Engineer: What surface of the target does the binder cover?

Analyst: A mostly helical face of a DUF3102 domain-containing protein from Eubacteriales, with charged patches beside hydrophobic stretches. The binder is a 68-residue, two-helix minibinder. All structures and outcomes here are model predictions, plausible but unmeasured.

Engineer: The target sequence is: MANVIAERTLQIIAAEINSIKDQAGRMLLYRSVEIGRRLTEAKSMVKHGEWGKWLENSVSYSQSTANKLMRLYEEYGAKLTAARDGSNSDSYPNLSYTQAIILLGVPEEERESFMAENDVAGMSTRELKQAVRERDEALNEKTELQNALTANQGAVTEITSERDELRKQASGLQAAIQTKELTIKTLQEKLAAAKEDEASAGKIAALEKDIKAAQVKLSANKVSFLYNNIANEFEELLKELTKLAPADPEAHEKYKGEVSGLIGKIGERL

The starting binder is: MSERERERKERERERLRKEFRKARRDFQKAFEDFDNSDDDGDDDALEVYIKAAVRAFVVLFKLMLLLL

Here is the predicted structure of the unmutated complex.
């Protein structure tokens, strides 16, 4: 074993090399921000439509490279400038140029939180890119689920409103049925009385006609009532199936198939 | 299911829902017209009622099959 105090070990040499690499990476970031500042200034001075040509001829940058540098200035400049002056603690003490570029994929307001959650300073470039991709994928999935839930809640609300309207109609039709049943009973009593009294015999044909007409209206009322009940129960079934979709998607598909099959069989017999 | 197929199904569902609401409203109106008829044996109002009822049931069953 080499003497740690007096000798150069492979571990000490590796630490020195890594320290030089880290310093170079930080210097590159600081210098890139200074270039971004000057590119921002130059862009305000160059005529519209001539920016790409000025970049190529004067500084040998692609527009893509220039945009990255200007974004580095815009998004990191104030914080890095304060740290470079040696007057305060740096929010990004170990951030390299490459890491700063990759983190541009994370919104500025979320970068400190992302860096705290992922130990960015200890990540390779590949690991950092993967973490940013995984964040983007998770956010997209969350957004899609939230949108689906909102749409589902809206559908349940609409179905509930239609069900309530059908229930109100059915209640009115039921009350009308009861009234018609009483009316028919009264007419039948009058008919029986007319059959017992010869002076009233002239009323029998009219009463029989009135009873038959009232019975047809009662039957129509009952058909309308039954239609509303069937529609109301279907809306209730649809409401429960709609609520099931986010809670248990596999059960939702199974029940939907079974009910659809039953309705199809009913249709065949009609 | 492709996005185009999902959109087509959604448009078909919305169309049939509108048809269901219209058929239901027409059926209710036809019933009210027949029920309030002063003429016993108003065959025209009864015929309108029967036609509206058949359409209302047909549209309801179509909706049941589509939404499931």
């Amino acid at each position: 074993m080499a003497n740690v105090i007096a000798e150069r070990t492979l571990q000490i040499i590796a630490a020195e090399i890594n320290s030089i690499k880290d310093q170079a990476g930080r210097m590159l970031l600081y210098r890139s921000v200074e270039i971004g500042r000057r590119l921002t200034e130059a862009k305000s001075m160059v005529k519209h439509g001539e920016w790409g040509k000025w970049l190529e001829n004067s500084v040998s940058y692609s527009q893509s490279t220039a945009n990255k540098l200007m974004r580095l200035y815009e998004e990191y400049g104030a914080k890095l400038t304060a740290a470079r002056d040696g007057s305060n603690s740096d929010s990004y003490p170990n951030l390299s140029y490459t890491q700063a570029i990759i983190l541009l994929g994370v919104p500025e307001e979320e970068r400190e939180s992302f860096m705290a959650e992922n130990d960015v300073a200890g990540m390779s470039t590949r690991e950092l890119k993967q973490a940013v991709r995984e964040r983007d994928e998770a956010l997209n999935e969350k957004t899609e689920l939230q949108n689906a839930l909102t749409a589902n809640q809206g559908a349940v609300t609409e179905i509930t409103s239609e069900r309530d309207e059908l229930r109100k109609q059915a209640s009115g039709l039921q009350a009308a049925i009861q009234t018609k049943e009483l009316t028919i009973k009264t007419l039948q009593e009058k008919l029986a009385a007319a059959k017992e009294d010869e002076a009233s015999a002239g009323k029998i044909a009219a009463l029989e006609k009135d009873i038959k007409a009232a019975q047809v209206k009662l039957s129509a009322n009952k058909v309308s009532f039954l239609y509303n009940n069937i529609a109301n129960e279907f809306e209730e079934l649809l409401k429960e199936l709609t609520k099931l979709a986010p809670a248990d998607p596999e059960a939702h598909e199974k029940y939907k198939g079974e009910v659809s099959g039953l309705i199809g069989k009913i249709g065949e017999r009609l | 299911m492709s996005e185009r197929e999902r959109e087509r199904k959604e448009r078909e569902r919305e169309r049939l829902r509108k048809e269901f609401r219209k058929a239901r409203r027409d059926f209710q109106k036809a019933f009210e017209d027949f029920d309030n008829s002063d003429d016993d044996g108003d065959d025209d109002a009864l015929e309108v009622y029967i036609k509206a009822a058949v359409r209302a049931f047909v549209v309801l069953f179509k909706l049941m099959l589509l939404l499931l």

Is the Arg24Tyr + Phe34Leu variant predicted to bind more weakly than the starting design, or more strongly?

Analyst: More strongly, most likely, so it becomes the working design. On the binder's first helix, Tyr24 gives up arginine's salt bridge to target Glu165, still rests against Leu166 and Tyr227, and adds a hydrogen bond to Asn228. Leu34 only grazes target Lys217 and Ala220, so the tyrosine is the likelier contributor, though neither mutation is isolated.

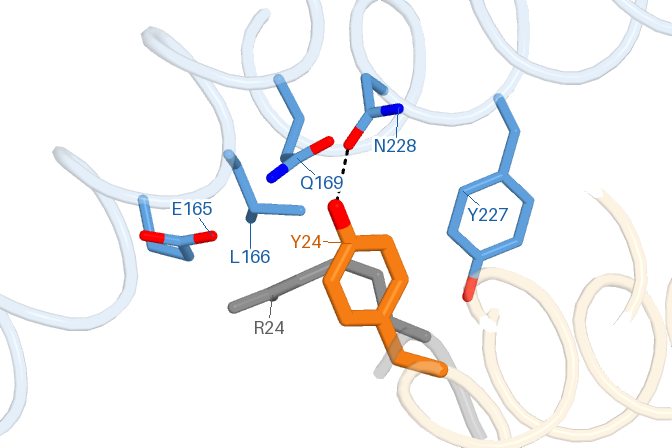
Arg24Tyr near target Glu165, Leu166, Tyr227 and Asn228, with the old side chain gray, the new one orange and target residues blue. In every panel, a dashed line is a polar contact in that particular model; the text follows the consensus of the predictions, so the two can differ.

Engineer: What's the verdict on Phe31Met + Tyr49Leu + Leu68Val?

Analyst: Very unfavourable, with much weaker predicted binding and no reliable placement of the binder. Its Phe31 and Tyr49 both lie against target Ala220, and Tyr49 hydrogen-bonds to Ser224. Removing both rings while shortening the terminal leucine may cost too much contact.

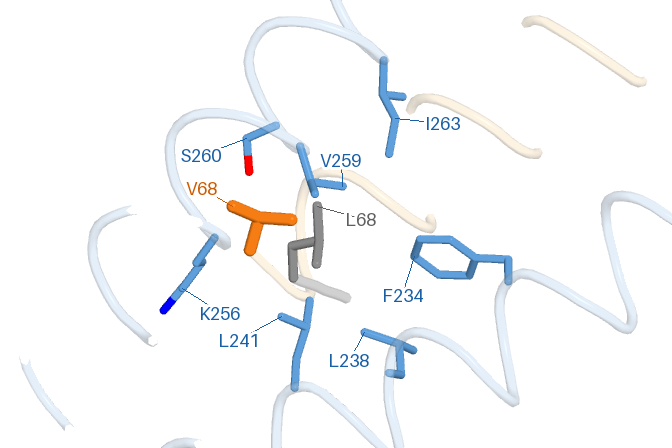
Leu68Val, laid onto the working design's pose, near target Phe234, Val259 and Ser260.

Engineer: Should Leu46Ile + Phe57Asn + Leu68Val be avoided?

Analyst: Yes, predicted binding drops sharply and the pose is uncertain. On the binder's second helix, Leu46 touches target Val216, while Phe57 covers Val223, Tyr227 and Leu270. Small, polar asparagine probably suits that hydrophobic patch poorly, but the recurring Val68 is also suspect.

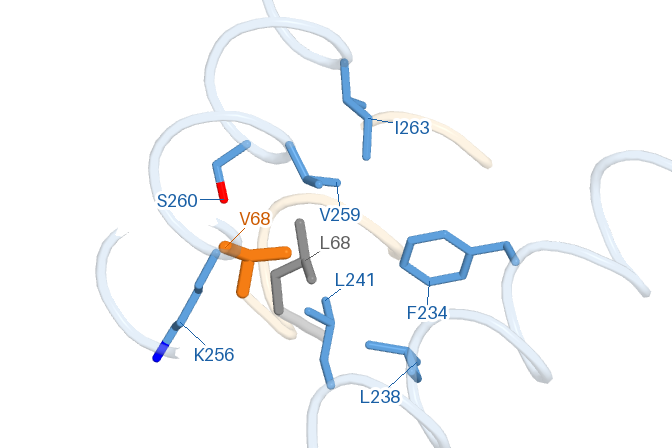
Leu68Val, overlaid on the working design's pose, near target Phe234, Lys256 and Val259.

Engineer: What's the binding outcome of Tyr24Asn + Ala56Phe + Met64Trp?

Analyst: A large predicted reduction, without a dependable pose. Binder Ala56 sits close against target Tyr227, and Met64 against Phe234 and Ile263. Big rings may crowd both sites, while Asn24 offers less surface than tyrosine.

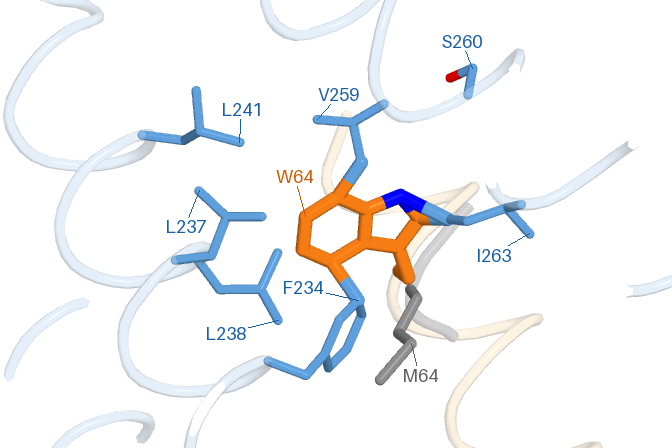
Met64Trp near target Phe234, Leu238 and Ile263.

Engineer: Would Tyr24Phe + Phe57Met make a stronger or a weaker candidate?

Analyst: Much weaker, the model suggests, and its placement is unresolved. Binder Phe24 lacks the hydroxyl for bonding to target Asn228, and flexible Met57 replaces a ring lying against Tyr227. Both mutations look mild, but both alter the binder's hold around that target tyrosine.

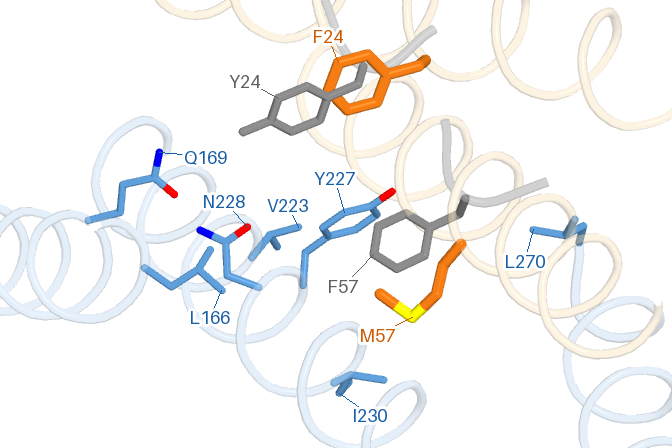
Phe57Met and Tyr24Phe around target Val223, Tyr227 and Asn228.

Engineer: Is Leu46Trp + Leu68His expected to weaken or strengthen binding?

Analyst: Weaken it greatly, most likely; no convincing pose emerges. Binder Leu68 nestles against target Phe234, Val259 and Ser260, where polar histidine may fit poorly. Trp46 could also be too bulky beside target Val216.

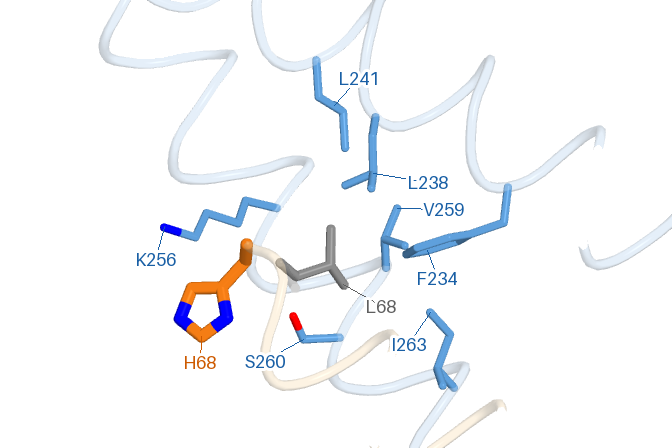
Leu68His, laid onto the working design's pose, near target Phe234, Val259 and Ser260.

Engineer: What's the verdict on Phe27Leu + Ser37Gly + Tyr49Lys?

Analyst: Strongly unfavourable in the prediction, with the binder's position in doubt. It loses the rings at 27, against target Ser224 and Tyr227, and at 49, against Ala220. Gly37 may also loosen the binder loop that hydrogen-bonds to target Lys217.

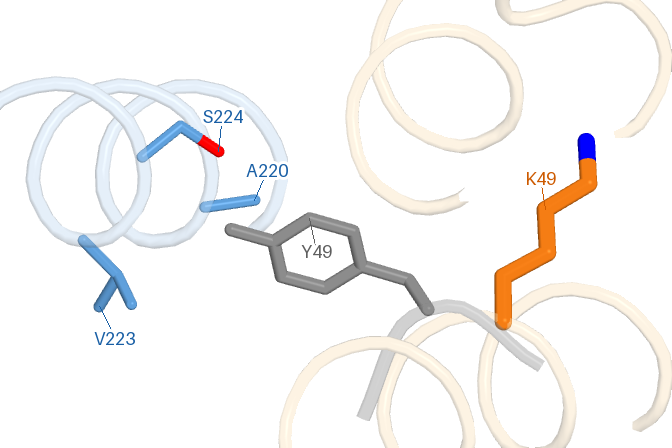
Tyr49Lys, overlaid on the working design's pose, near target Ala220, Val223 and Ser224.

Engineer: Should Asp40Pro + Tyr49Asn be avoided?

Analyst: Yes, expected binding falls steeply, again with no trustworthy pose. Binder Pro40 cannot keep aspartate's salt bridge to target Lys209, and Asn49 is probably too small to cover Ala220 as tyrosine does.

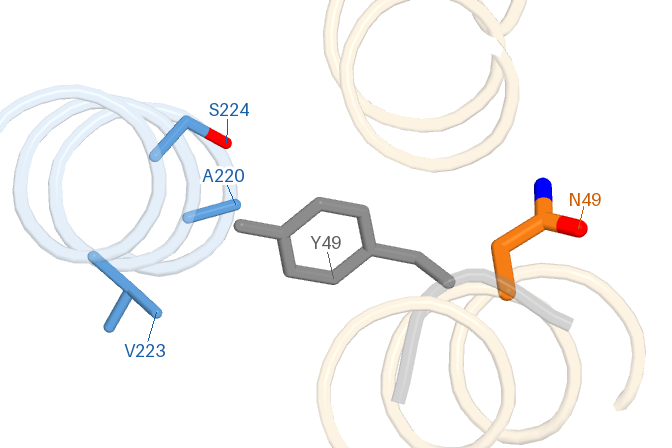
Tyr49Asn, laid onto the working design's pose, near target Ala220, Val223 and Ser224.

Engineer: What's the binding outcome of Phe31Asn + Asp42Phe + Tyr49Phe?

Analyst: A predicted improvement, and all three carry forward. Binder Asn31 trades ring contacts for hydrogen bonds to target Asn221 and Ser224. Phe49 loses tyrosine's hydrogen bonds but stays against Ala220. Phe42 covers target Ala213, Val216 and Lys217, where aspartate had no lasting contact. Binder Asp39 also gains a salt bridge to target Lys209, though near the like-charged Asp210. Added hydrophobic coverage and better polar pairing may both help.

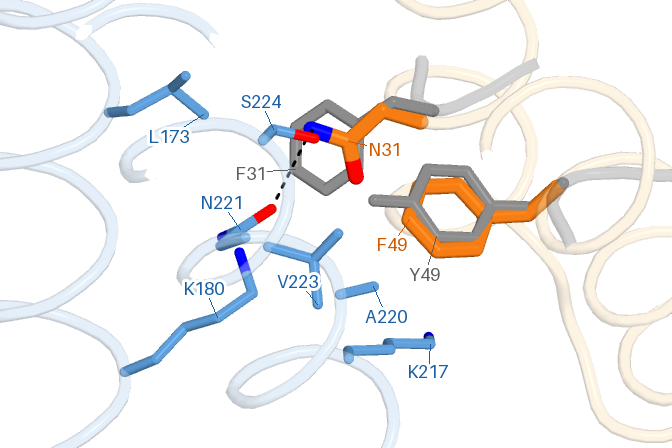
Phe31Asn and Tyr49Phe near target Ala220, Asn221 and Ser224.

Engineer: Would Phe49Val + Leu60Trp make a stronger or a weaker candidate?

Analyst: Far weaker, by prediction, with no settled pose. Binder Val49 removes the ring over target Ala220, and Trp60 may overfill leucine's place against Tyr227 and Ala231.

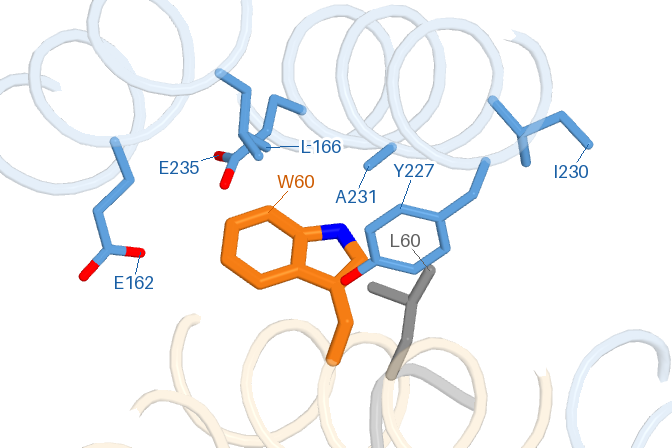
Leu60Trp near target Tyr227, Ile230 and Ala231.

Engineer: Is Glu14Asp + Phe61Leu + Leu67Lys predicted to bind more weakly than the working design, or more strongly?

Analyst: Much more weakly, most likely, and the pose shifts. Binder Phe61 spans target Ile263, Ile266, Gly267 and Leu270; leucine keeps only Ile263. Lys67 leaves target Phe234 and Leu238 for a salt bridge with Glu162, apparently a poor exchange for hydrophobic anchoring. Binder position 14 makes no steady contact either way.

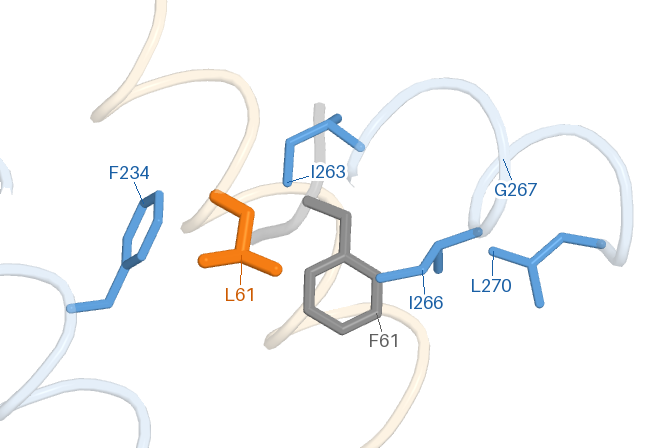
Phe61Leu near target Ile263, Ile266, Gly267 and Leu270.

Engineer: What's the verdict on Arg21Gln + Phe61Trp?

Analyst: Unfavourable, with weaker predicted binding. Binder Gln21 loses arginine's salt bridges to target Glu158 and Glu162. Trp61 hydrogen-bonds to the target's Ile263 backbone and touches Gly267, but lets go of Ile266 and Leu270. Either loss could matter.

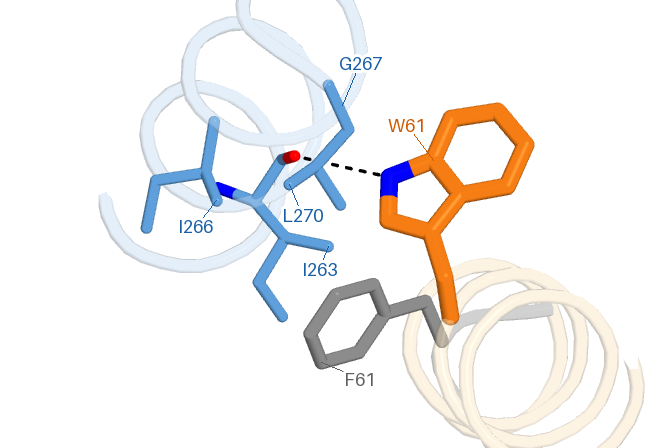
Phe61Trp near target Ile263, Ile266, Gly267 and Leu270.

Engineer: Should Asp35Gln + Phe61His be avoided?

Analyst: Not necessarily; it's predicted to be neutral, so the working design stays. Binder Gln35 loses the salt bridge to target Lys180 but engages Lys217 more closely and hydrogen-bonds to Asn221. His61 retains only target Gly267, while binder Arg17 gains a salt bridge to target Glu235. Gains may offset losses.

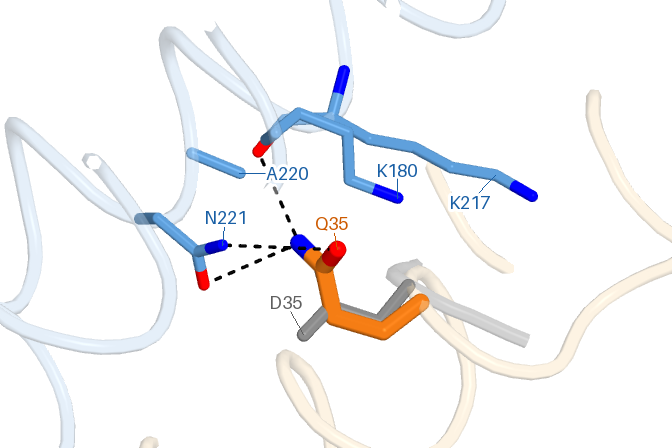
Asp35Gln near target Lys180, Lys217 and Asn221.

Engineer: What's the binding outcome of Phe20Ser + Leu46Glu + Val58Lys?

Analyst: A computed improvement, making this the working design. Binder Ser20 scarcely reaches target Tyr227, which phenylalanine lay against. Glu46 and Lys58 keep their predecessors' contacts with target Val216 and Leu270, presumably through their carbon chains. Binder Phe27 picks up target Val223, but Ala56 loses a backbone hydrogen bond to Tyr227. These contacts don't clearly explain the gain.

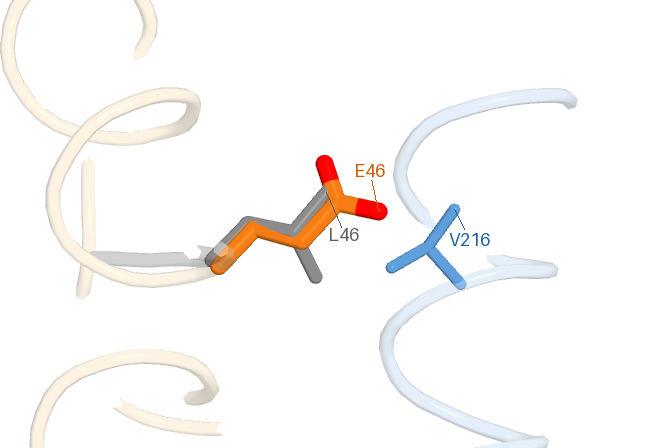
Leu46Glu beside target Val216.

Engineer: Would Tyr24Asp + Asp35His + Ala56Ile make a stronger or a weaker candidate?

Analyst: Much weaker, the model indicates. Binder Asp24 loses tyrosine's hold on target Leu166, Tyr227 and Asn228, and brings negative charge toward an acidic patch. His35 touches target Lys180 without the salt bridge, and Ile56 still meets Tyr227. Binder Arg21, Phe27 and Asn31 also lose contacts, suggesting the first helix sits less well.

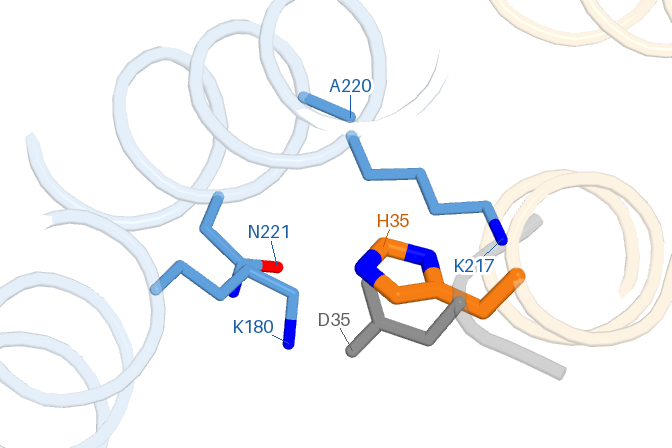
Asp35His near target Lys180, Lys217 and Asn221.

Engineer: Is Tyr24His + Gln28Met + Ala53Lys expected to weaken or strengthen binding?

Analyst: Probably neither; the prediction is roughly equal, and nothing carries forward. Binder His24 keeps tyrosine's partners and adds a hydrogen bond to target Gln169. Met28 moves from target Gln169 to Ser224, and Lys53 reaches Val223. Binder Asn31 and Asp35 lose their hydrogen bonds to Ser224 and Asn221 respectively, perhaps cancelling the gains.

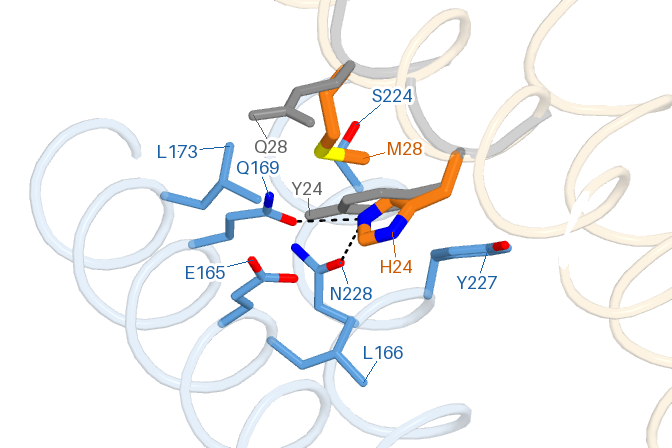
Tyr24His and Gln28Met near target Gln169, Ser224, Tyr227 and Asn228.

Engineer: What's the verdict on Phe27Leu + Glu46Asp + Phe61Gln?

Analyst: Unfavourable; modelled binding weakens. Binder Leu27 keeps target Tyr227 but loses Val223 and Ser224, shorter Asp46 hardly reaches Val216, and Gln61 touches only Gly267. Reduced coverage is the likely cause, despite some new contacts elsewhere.

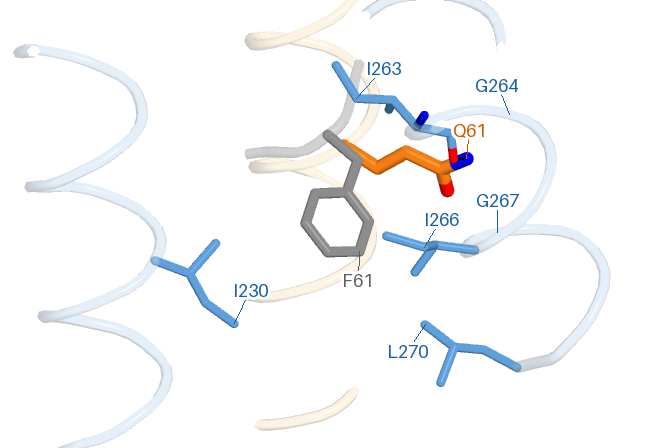
Phe61Gln near target Ile263, Ile266, Gly267 and Leu270.

Engineer: Should Gln28Met + Asn31His + Glu32Ala be avoided?

Analyst: Not necessarily; predicted binding is about the same, and the working design stays. Binder Met28 again swaps target Gln169 for Ser224. His31 keeps the hydrogen bond to Ser224 but merely rests against Asn221. Binder position 32 has no steady contact before or after.

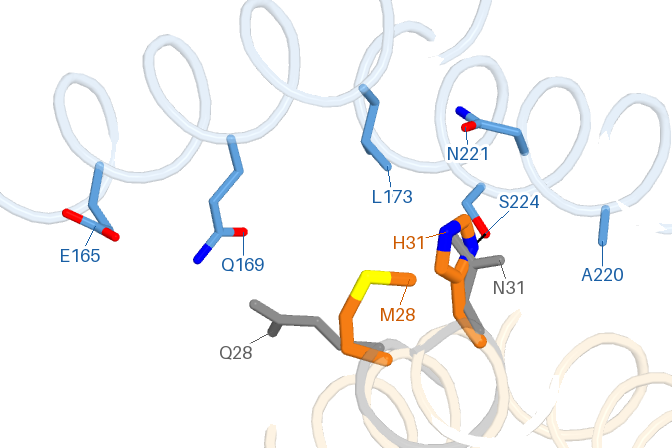
Asn31His and Gln28Met near target Gln169, Asn221 and Ser224.

Engineer: Which design comes out best overall?

Analyst: The one carrying Phe20Ser + Arg24Tyr + Phe31Asn + Phe34Leu + Asp42Phe + Leu46Glu + Tyr49Phe + Val58Lys. It is predicted to bind far better than the start, with a confidently modelled interface.

Its sequence is: MSERERERKERERERLRKESRKAYRDFQKANEDLDNSDDDGFDDAEEVFIKAAVRAFKVLFKLMLLLL

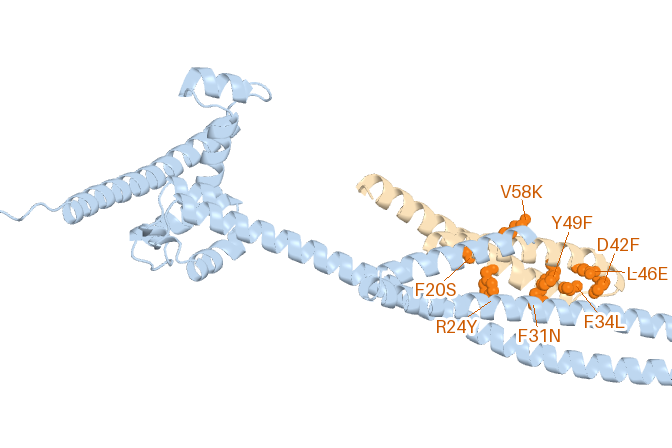
The final complex, with the target pale blue, the binder pale orange and side chains that differ from the start as orange spheres.

Engineer: What does this target want from a binder?

Analyst: The predictions favor broad hydrophobic coverage, though the mutations come in groups, so each preference is an inference. Binder Phe42 covers target Ala213 to Lys217, and an aromatic ring at 49 covers Ala220. Binder Phe27, Ala56, Phe57 and Leu60 surround target Tyr227. Phe61, Met64, Leu65, Leu67 and Leu68 line the target's patch around Phe234 and Ile263.

On the binder's first helix, they favor specific polar partners: Arg21 for target Glu158 and Glu162, a hydrogen-bonding ring such as tyrosine or histidine at 24, asparagine or histidine at 31, and aspartate or perhaps glutamine at 35. Long charged side chains are tolerated at 46 and 58.

The predictions discourage candidates that remove the rings at binder positions 27, 49 or 57, put small polar residues at 24, add bulk at 56, 60 or 64, or replace the terminal leucines. Phenylalanine remains the safest choice at 61, although histidine there appears in a neutral candidate.